Stepwise changes to a nanobody against a mussel C1q domain protein

The target was a C1q domain-containing protein from Mytilus: MSGKLCRLIIIYMSVHLSFATLEDLETRMESKFHHLERLLEKQNERIQRQDEEITQLKNDLANNQKSDLHKEREIAILKELLSKLSRQCTRRNSDNNNVAGNNIAETEKYKRLLVGSIVPTEVQSPRTTAFYAYMSHIDASPGKGHTLKFDVIKTNINGGYNPFSGIFTVPVDGVYVFTFSLRLYSGVYGAYEIIKNAEVEGAAIGIIEGSNTQLQVTETIVFSANKGDIVYVRTHPTLTHTGGVWTNEHGRSMFAGWQI

The starting nanobody, numbered sequentially along its chain, was: EVQLQESGGGLVQAGGSLRLSCAASGSISSISNMGWYRQAPGKQREVVAVINKDGRASYVDSVKGRFTISRDNAKNTVYLQMNSLKPEDTAVYYCNVELSTYGFSFEWGKGTLVTVSS

Modelled complex:
């Protein structure tokens, strides 16, 4: 009889302690849930700000492209005007050939002054396609099949190279030279490929042993490409590799190409 | 002549934290990349984390989210905050600096032992 009463008291206290423990767990879980909700809200706000910035950058890019097209049209008009003026100067020289030679020298001086004042200091040639980009920071552990991103653009004529994707999209049919150079540090075992669309067009390998050795590995290739072809540099998709890709002002990892 | 001194190593239980420091001293004109490497017994020295002079960092996958590299350019010092340490992180940790002036040299610290007990 007393053993049954002791069991009931123990069960009652155990149930009461279990309720207190569950209530404490519930309170802690609710607090964590509210914390996660606030973090999600902050991340959504950040995403919205990033989306707004992307939209603004797209608009700025479109405006820059419109401005470039306008400048190309202005250059064409100025070239036409210069041609007309040069022809007028030639006609005046012909009409005044019986005059002293000083008139010829003065005409050439005048033509030089006109060319100097009419020709803009920045003359663009839209027929030249070229790009050159390099890495701003070390990639300590690139994965398999990883597209290398050369995020600092130094040259991007005709706009084929995208620094965010690391992909060059061929803007004009032609024959192109592509080259990449990667700075590798001791302990690297890496295989790298240059890809056109889905095909491997070139490859380089770096196996660097020792504790204080660095080397540049370079691959240069030449091929015919069509508008819309994509070209990029990647780590080998299936070979295991170690180490990373180094870069700084003393040895930049880079990707470049140009039309012949 | 440049000398590197690591500090902050020691023994810690799994899940613990350590902060490593490496100060560069001597005839220093400028430092480009700085980094932390580690070497476990019988293994090759491997990169852990690197940071450029603008403060952009890169990590090996095994430490991403747990380790944070930082630098103080005024003090020529690089730091490694190591959180959520695992027994697999046990190694001698070395700092490395790339000098960006004449002679393009890499200087290594003497190393500091980190032991993570299970």
């Amino acid at each position: 009889m007393s053993g049954k009463l002791c069991r009931l008291i123990i069960i009652y206290m155990s149930v009461h302690l279990s309720f207190a423990t569950l209530e404490d767990l519930e309170t802690r879980m609710e607090s964590k849930f509210h914390h996660l909700e606030r973090l999600l809200e902050k991340q959504n706000e950040r995403i919205q700000r990033q989306d707004e910035e992307i939209t603004q950058l797209k608009n700025d890019l479109a405006n820059n492209q419109k401005s470039d097209l306008h400048k190309e049209r202005e250059i064409a008009i100025l070239k036409e005007l210069l041609s007309k003026l040069s022809r007028q100067c030639t006609r005046r020289n012909s009409d005044n050939n019986n005059v002293a030679g000083n008139n010829i020298a003065e005409t050439e001086k005048y033509k030089r002054l006109l060319v100097g004042s009419i020709v803009p200091t920045e003359v663009q040639s839209p027929r030249t396609t070229a790009f050159y980009a390099y890495m701003s920071h070390i990639d300590a552990s690139p994965g398999k099949g990883h597209t290398l991103k050369f995020d600092v653009i130094k040259t991007n004529i005709n706009g084929g190279y995208n620094p965010f994707s690391g992909i060059f999209t061929v803007p004009v049919d032609g024959v192109y030279v592509f080259t990449f150079s990667l700075r590798l540090y001791s302990g690297v075992y890496g295989a790298y490929e240059i890809i056109k669309n889905a095909e491997v067009e070139g490859a380089a390998i770096g196996i660097i042993e020792g504790s204080n050795t660095q080397l540049q590995v370079t691959e240069t290739i030449v091929f015919s490409a069509n508008k819309g072809d994509i070209v990029y540099v990647r780590t080998h998709p299936t070979l295991t590799h170690t180490g990373g890709v180094w870069t700084n002002e003393h040895g930049r990892s880079m990707f470049a190409g140009w039309q012949i | 002549e440049v000398q590197l001194q690591e500090s902050g190593g020691g023994l810690v239980q799994a899940g613990g934290s350590l902060r490593l420091s490496c100060a560069a001293s001597g005839s220093i004109s400028s430092i480009s990349n700085m980094g932390w490497y580690r070497q476990a017994p019988g293994k090759q020295r491997e990169v852990v984390a690197v940071i450029n002079k603008d403060g952009r960092a890169s990590y090996v996958d095994s430490v991403k989210g747990r380790f944070t590299i930082s630098r103080d350019n005024a003090k020529n010092t690089v730091y490694l905050q190591m959180n959520s340490l695992k027994p697999e992180d046990t190694a001698v940790y070395y700092c490395n600096v790339e000098l960006s002036t004449y002679g393009f040299s890499f200087e290594w610290g003497k190393g500091t032992l980190v032991t993570v007990s299970s």

All structures and binding outcomes here are computed predictions, untested by experiment.

The first step changed serine 32 to aspartate in CDR1, valine 50 to phenylalanine in CDR2 and phenylalanine 106 to valine in CDR3. On the target, Ser32 had hydrogen-bonded to Asn248, Val50 had packed against Ile138 and Trp246, and Phe106 against Tyr185 and Gln214. The variant was predicted to perform far better than the starting design and became the baseline. Asp32 kept its hydrogen bond, although it lay near the like charge of the target's Glu249. Phe50 additionally reached the target's Ala140, while Val106 packed against Tyr185 and Trp246 and made a backbone hydrogen bond to Asn212. Hydrophobic fit probably improved, but no single change could be credited.

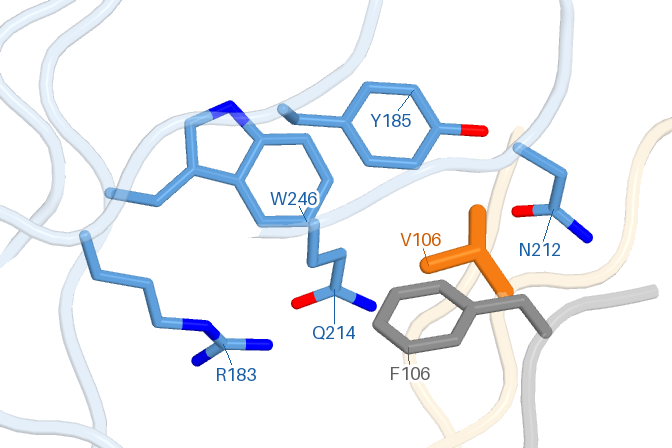
Phenylalanine 106 to valine near Tyr185, Asn212, Gln214 and Trp246, with the old side chain gray, the new one orange and target residues blue. Each close-up shows one of several predicted models, with close polar atoms joined by dashes; the discussion ignores those that don't recur across predictions.

The second step changed valine 106 to tyrosine, replacing the side chain that lay against the target's Tyr185 and Trp246. This was predicted to hurt binding severely, and Val106 stayed. The variant had no reliable binding pose, perhaps because a large ring with a hydroxyl crowded the site.

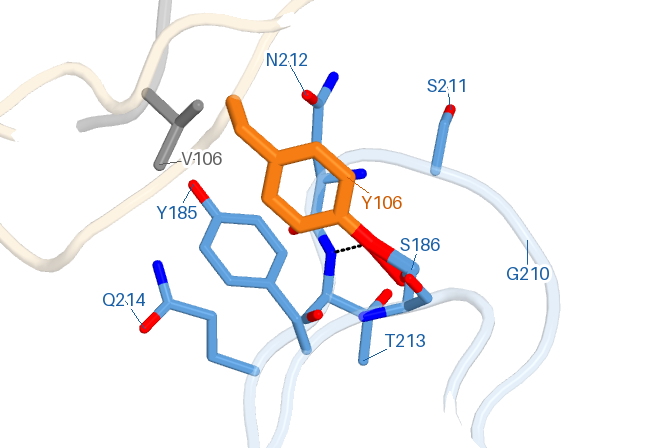
Valine 106 to tyrosine near the target's Tyr185, Asn212 and Gln214.

The third step changed aspartate 32 to asparagine, phenylalanine 50 to valine and asparagine 52 to threonine. Asp32 had bonded to the target's Asn248, Phe50 had covered Ile138, Ala140 and Trp246, and Asn52 had bonded to the Ser136 backbone and touched His137. The predicted effect was strongly unfavorable, and the baseline stood. The variant could not be placed with confidence. Lost ring packing or a lost hydrogen bond could each have contributed.

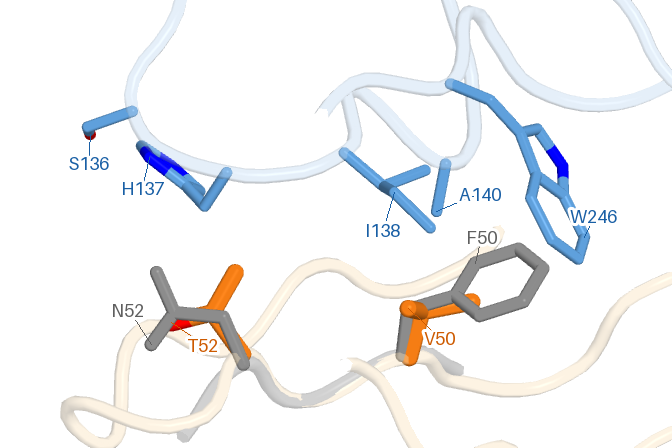
Phenylalanine 50 to valine and asparagine 52 to threonine, superimposed on the earlier pose near the target's Ser136, Ile138 and Trp246.

The fourth step changed phenylalanine 50 to tyrosine, asparagine 52 to tyrosine and phenylalanine 104 to methionine. The first two residues had met the target's Ser136 to Ala140 loop, while Phe104, in CDR3, had packed against His250 and bonded through its backbone to Gln214. The variant performed far worse than the baseline in the prediction and was dropped. No dependable pose emerged, possibly because the tyrosines were too bulky for that loop.

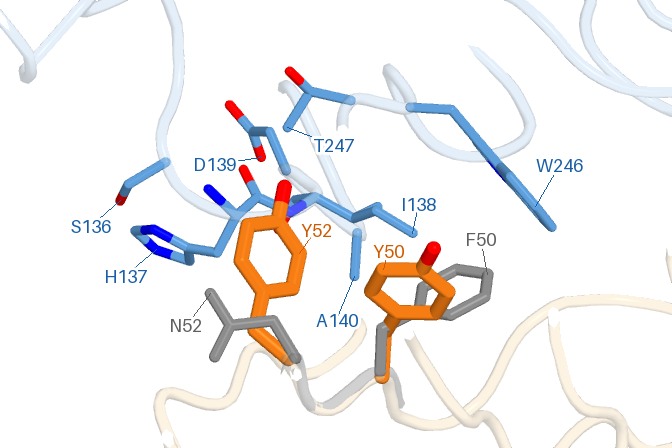
Asparagine 52 and phenylalanine 50 to tyrosine, superimposed on the earlier pose near the target's Ser136, His137, Ile138 and Trp246.

The fifth step changed arginine 56 to leucine and tyrosine 59 to threonine in CDR2, and phenylalanine 104 to histidine. On the target, Arg56 had hydrogen-bonded to Ser136, packed against His137 and formed a salt bridge with Asp151. Tyr59 had only grazed Ala140 and Ser141, and Phe104 had rested on His250. These changes were expected to hurt binding badly and were not kept. The binder's placement was uncertain, and the cause could not be traced to one position.

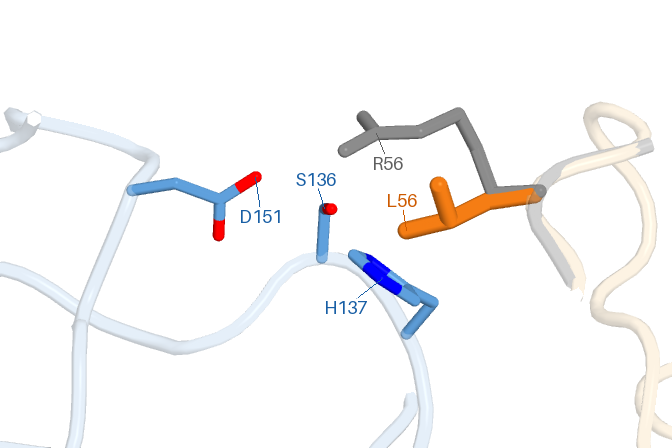
Arginine 56 to leucine, superimposed on the earlier pose near the target's Ser136, His137 and Asp151.

The sixth step changed serine 58 to valine in CDR2, where the serine had hydrogen-bonded to the backbone of the target's Ile138 and Ala140. The computed effect was very unfavorable, so Ser58 remained. No credible pose was found. Valine lacks a hydroxyl and adds a branch, so it probably could neither bond to that backbone nor sit as close to it.

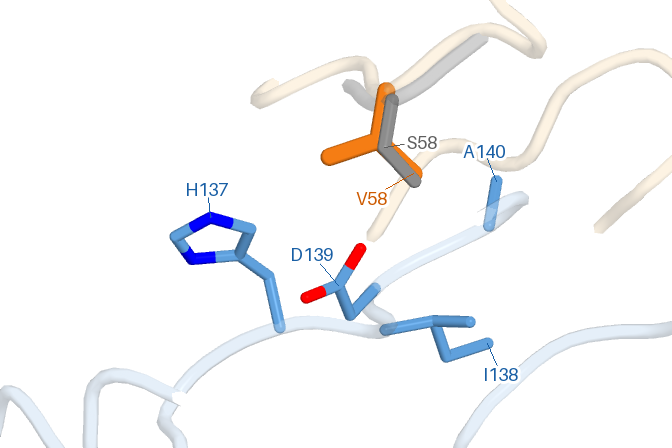
Serine 58 to valine beside the target's Ile138, Asp139 and Ala140.

The seventh step changed glycine 103 to tyrosine in CDR3 and valine 106 to phenylalanine. Gly103 had made no lasting contact, and Val106 had packed against the target's Tyr185 and Trp246. The variant was predicted to perform far below the baseline and was set aside. Tyr103 found no stable partner. Phe106 touched the target's Tyr185, Gln214 and Trp246, but the backbone bonds from binder position 106 to Asn212 and from 104 to Gln214 disappeared. Despite new framework contacts, the added bulk may have shifted CDR3 unfavorably.

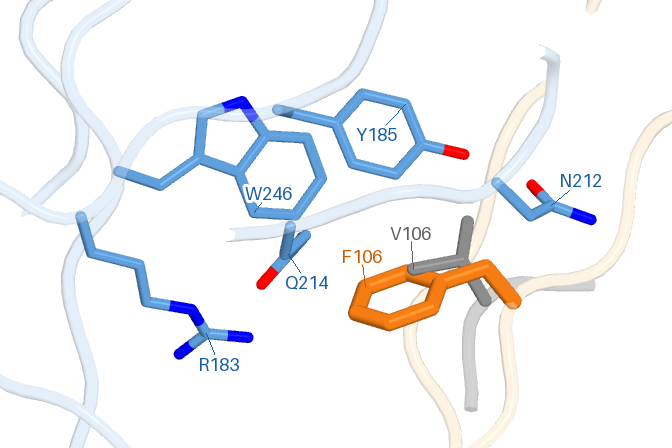
Valine 106 to phenylalanine near the target's Tyr185, Asn212, Gln214 and Trp246.

The eighth step changed arginine 56 to phenylalanine, serine 100 to alanine in CDR3 and valine 106 to isoleucine. On the target, Arg56 had engaged Ser136, His137 and Asp151, Ser100 had touched His250, and Val106 had met Tyr185, Trp246 and Asn212. The changes were about neutral for predicted binding, and the baseline was retained. Ala100 and Ile106 reproduced the old contacts, whereas Phe56 kept only the packing against His137. This suggested that the salt bridge was dispensable and that position 106 tolerated a slightly larger branched side chain.

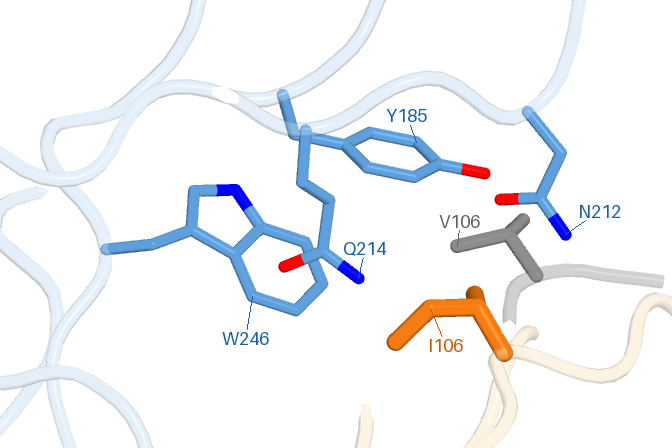
Valine 106 to isoleucine near the target's Tyr185, Asn212 and Trp246.

The ninth step changed phenylalanine 50 to histidine, replacing the ring that lay on the target's Ile138, Ala140 and Trp246. The modelled effect on binding was markedly unfavorable, and Phe50 was kept. His50 still reached Ile138 and Trp246 but lost Ala140. A smaller, polar ring probably suited this hydrophobic patch poorly.

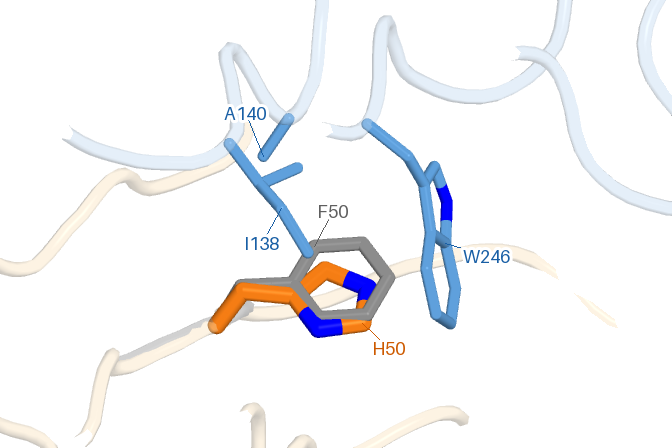
Phenylalanine 50 to histidine beside the target's Ile138, Ala140 and Trp246.

The tenth step changed phenylalanine 50 to tyrosine and phenylalanine 104 to leucine. Phe50 had occupied that same patch, and Phe104 had contacted the target's His250 and Gln214. The variant fared far worse than the baseline in the prediction and was discarded. Its pose was unresolved. A hydroxyl pressed into a nonpolar site was a plausible cause, although Leu104 could not be excluded.

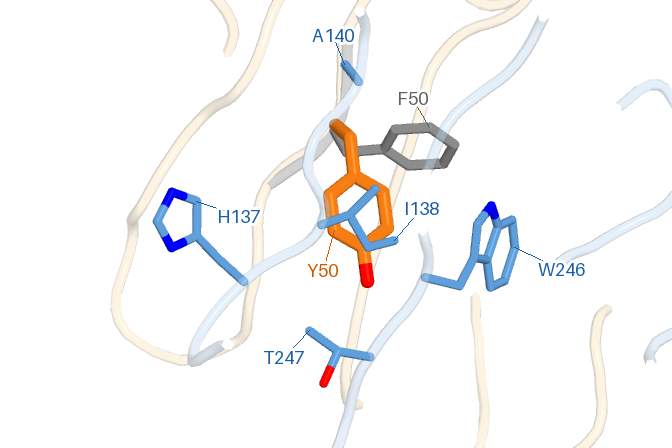
Phenylalanine 50 to tyrosine, superimposed on the earlier pose near the target's Ile138, Ala140 and Trp246.

The eleventh step changed phenylalanine 104 to threonine, removing the ring that had rested on the target's His250. This was predicted to help binding, and the variant became the baseline. Thr104 only brushed the target's Arg183, Gln214 and His250, and the backbone bond to Gln214 was gone. The contacts did not explain the gain, though a small polar residue may have suited these polar surroundings.

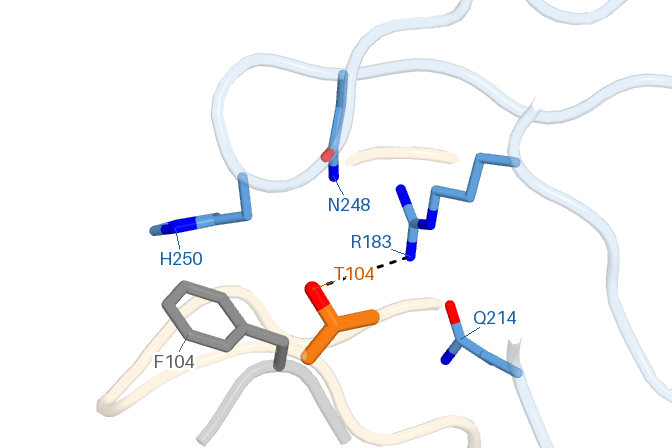
Phenylalanine 104 to threonine near the target's Arg183, Gln214 and His250.

The twelfth step changed asparagine 33 to arginine in CDR1, glycine 103 to threonine and valine 106 to threonine. On the target, Asn33 had packed against Ile138 and bonded to the Thr247 backbone, Gly103 had skimmed His250, and Val106 had lain against Tyr185 and Trp246. The predicted effect was heavily unfavorable, and the baseline held. No trustworthy pose remained. Arginine may have been too long for its site, or Thr106 too polar for its aromatic neighbors.

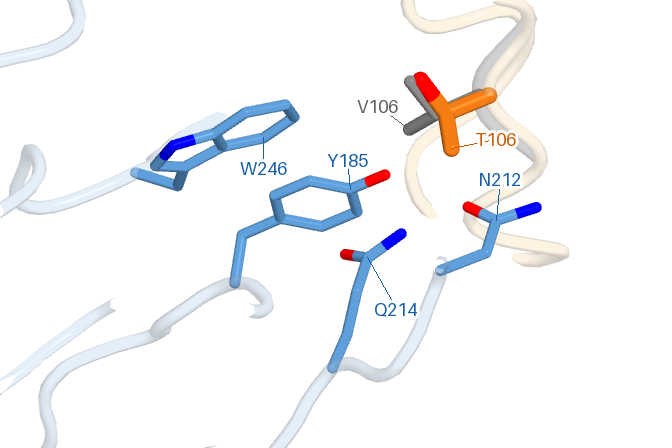
Valine 106 to threonine, superimposed on the earlier pose near the target's Tyr185, Asn212 and Trp246.

The thirteenth step changed serine 58 to glutamate, replacing the hydroxyl bonded to the backbone of the target's Ile138 and Ala140. The variant was computed to perform far worse than the baseline, and serine again stayed. It had no convincing pose. Like valine, glutamate is larger than serine and lacks its hydroxyl, suggesting a need for a small hydrogen-bonding residue here.

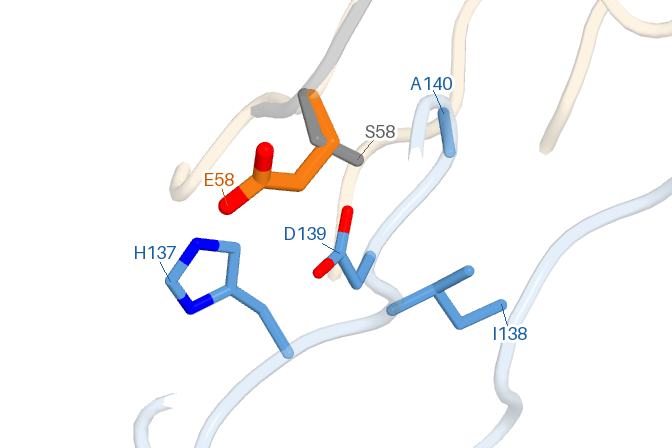
Serine 58 to glutamate, superimposed on the earlier pose beside the target's Ile138, Asp139 and Ala140.

The fourteenth step changed arginine 56 to lysine and glycine 103 to proline. Arg56 had contacted the target's Ser136, His137 and Asp151, while Gly103 had scarcely reached His250. The pair was predicted to help binding and entered the baseline. Lys56 kept only the packing against His137, and Pro103 made no persistent contact, but the binder's Thr104 now packed against His250. Proline may have stiffened CDR3 in a useful shape, although neither change was tried alone.

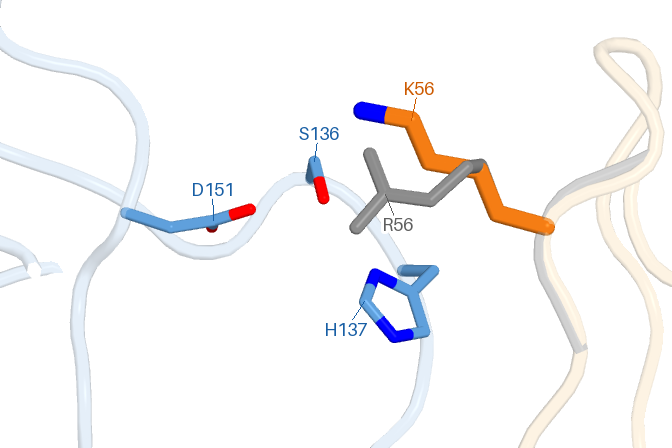
Arginine 56 to lysine, with the old binder superimposed on the new pose near the target's Ser136, His137 and Asp151.

The fifteenth step changed phenylalanine 50 to tyrosine, lysine 56 to tyrosine and tyrosine 59 to glutamate. On the target, Phe50 had covered Ile138, Ala140 and Trp246, Lys56 had leaned on His137, and Tyr59 had lightly touched Ala140 and Ser141. The expected effect was sharply unfavorable, and none was kept. The pose was again indeterminate, as in every variant carrying Tyr50, though that change was never isolated.

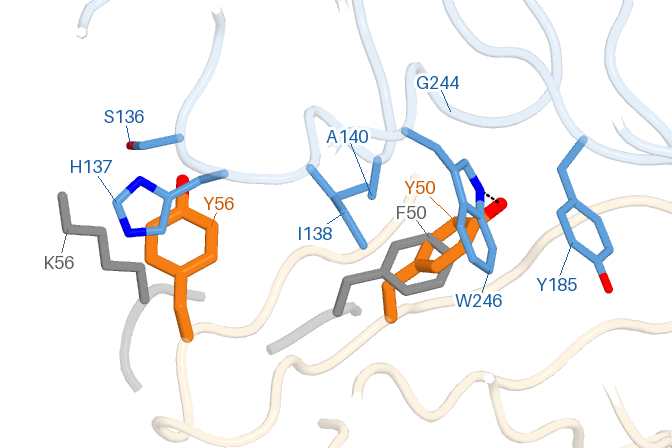
Phenylalanine 50 and lysine 56 to tyrosine near the target's His137, Ile138, Ala140 and Trp246.

The best design came from the fourteenth step and carried Asp32, Phe50, Lys56, Pro103, Thr104 and Val106. It had a confidently modelled interface and was predicted to bind far better than the starting nanobody. Its sequence was: EVQLQESGGGLVQAGGSLRLSCAASGSISSIDNMGWYRQAPGKQREVVAFINKDGKASYVDSVKGRFTISRDNAKNTVYLQMNSLKPEDTAVYYCNVELSTYPTSVEWGKGTLVTVSS

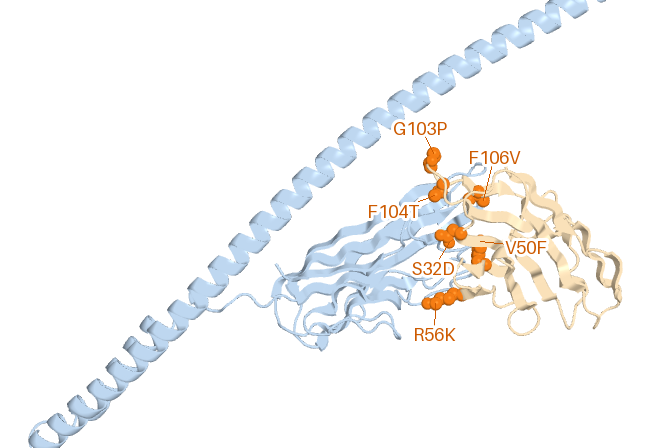
The final complex, with the target pale blue, the binder pale orange and side chains differing from the start as orange spheres.

Overall, the predictions favored nonpolar packing around the target's Trp246, with phenylalanine at binder position 50 covering Ile138 and Ala140, and valine, or perhaps isoleucine, at 106 against Tyr185. They also favored serine at 58 for bonding to the target's loop backbone, threonine over phenylalanine at 104, and lysine at 56 paired with proline at 103. The salt bridge to the target's Asp151 appeared unnecessary.

The best model also retained polar links from binder to target: Asp32 to Asn248, Asn33 to Thr247, Asn52 to Ser136, Lys53 to Glu249, Glu98 to Arg183 and Trp108 to Tyr185. None was tested alone. The predictions argued against polar rings at binder position 50, aromatic bulk at 106 and larger replacements for Ser58.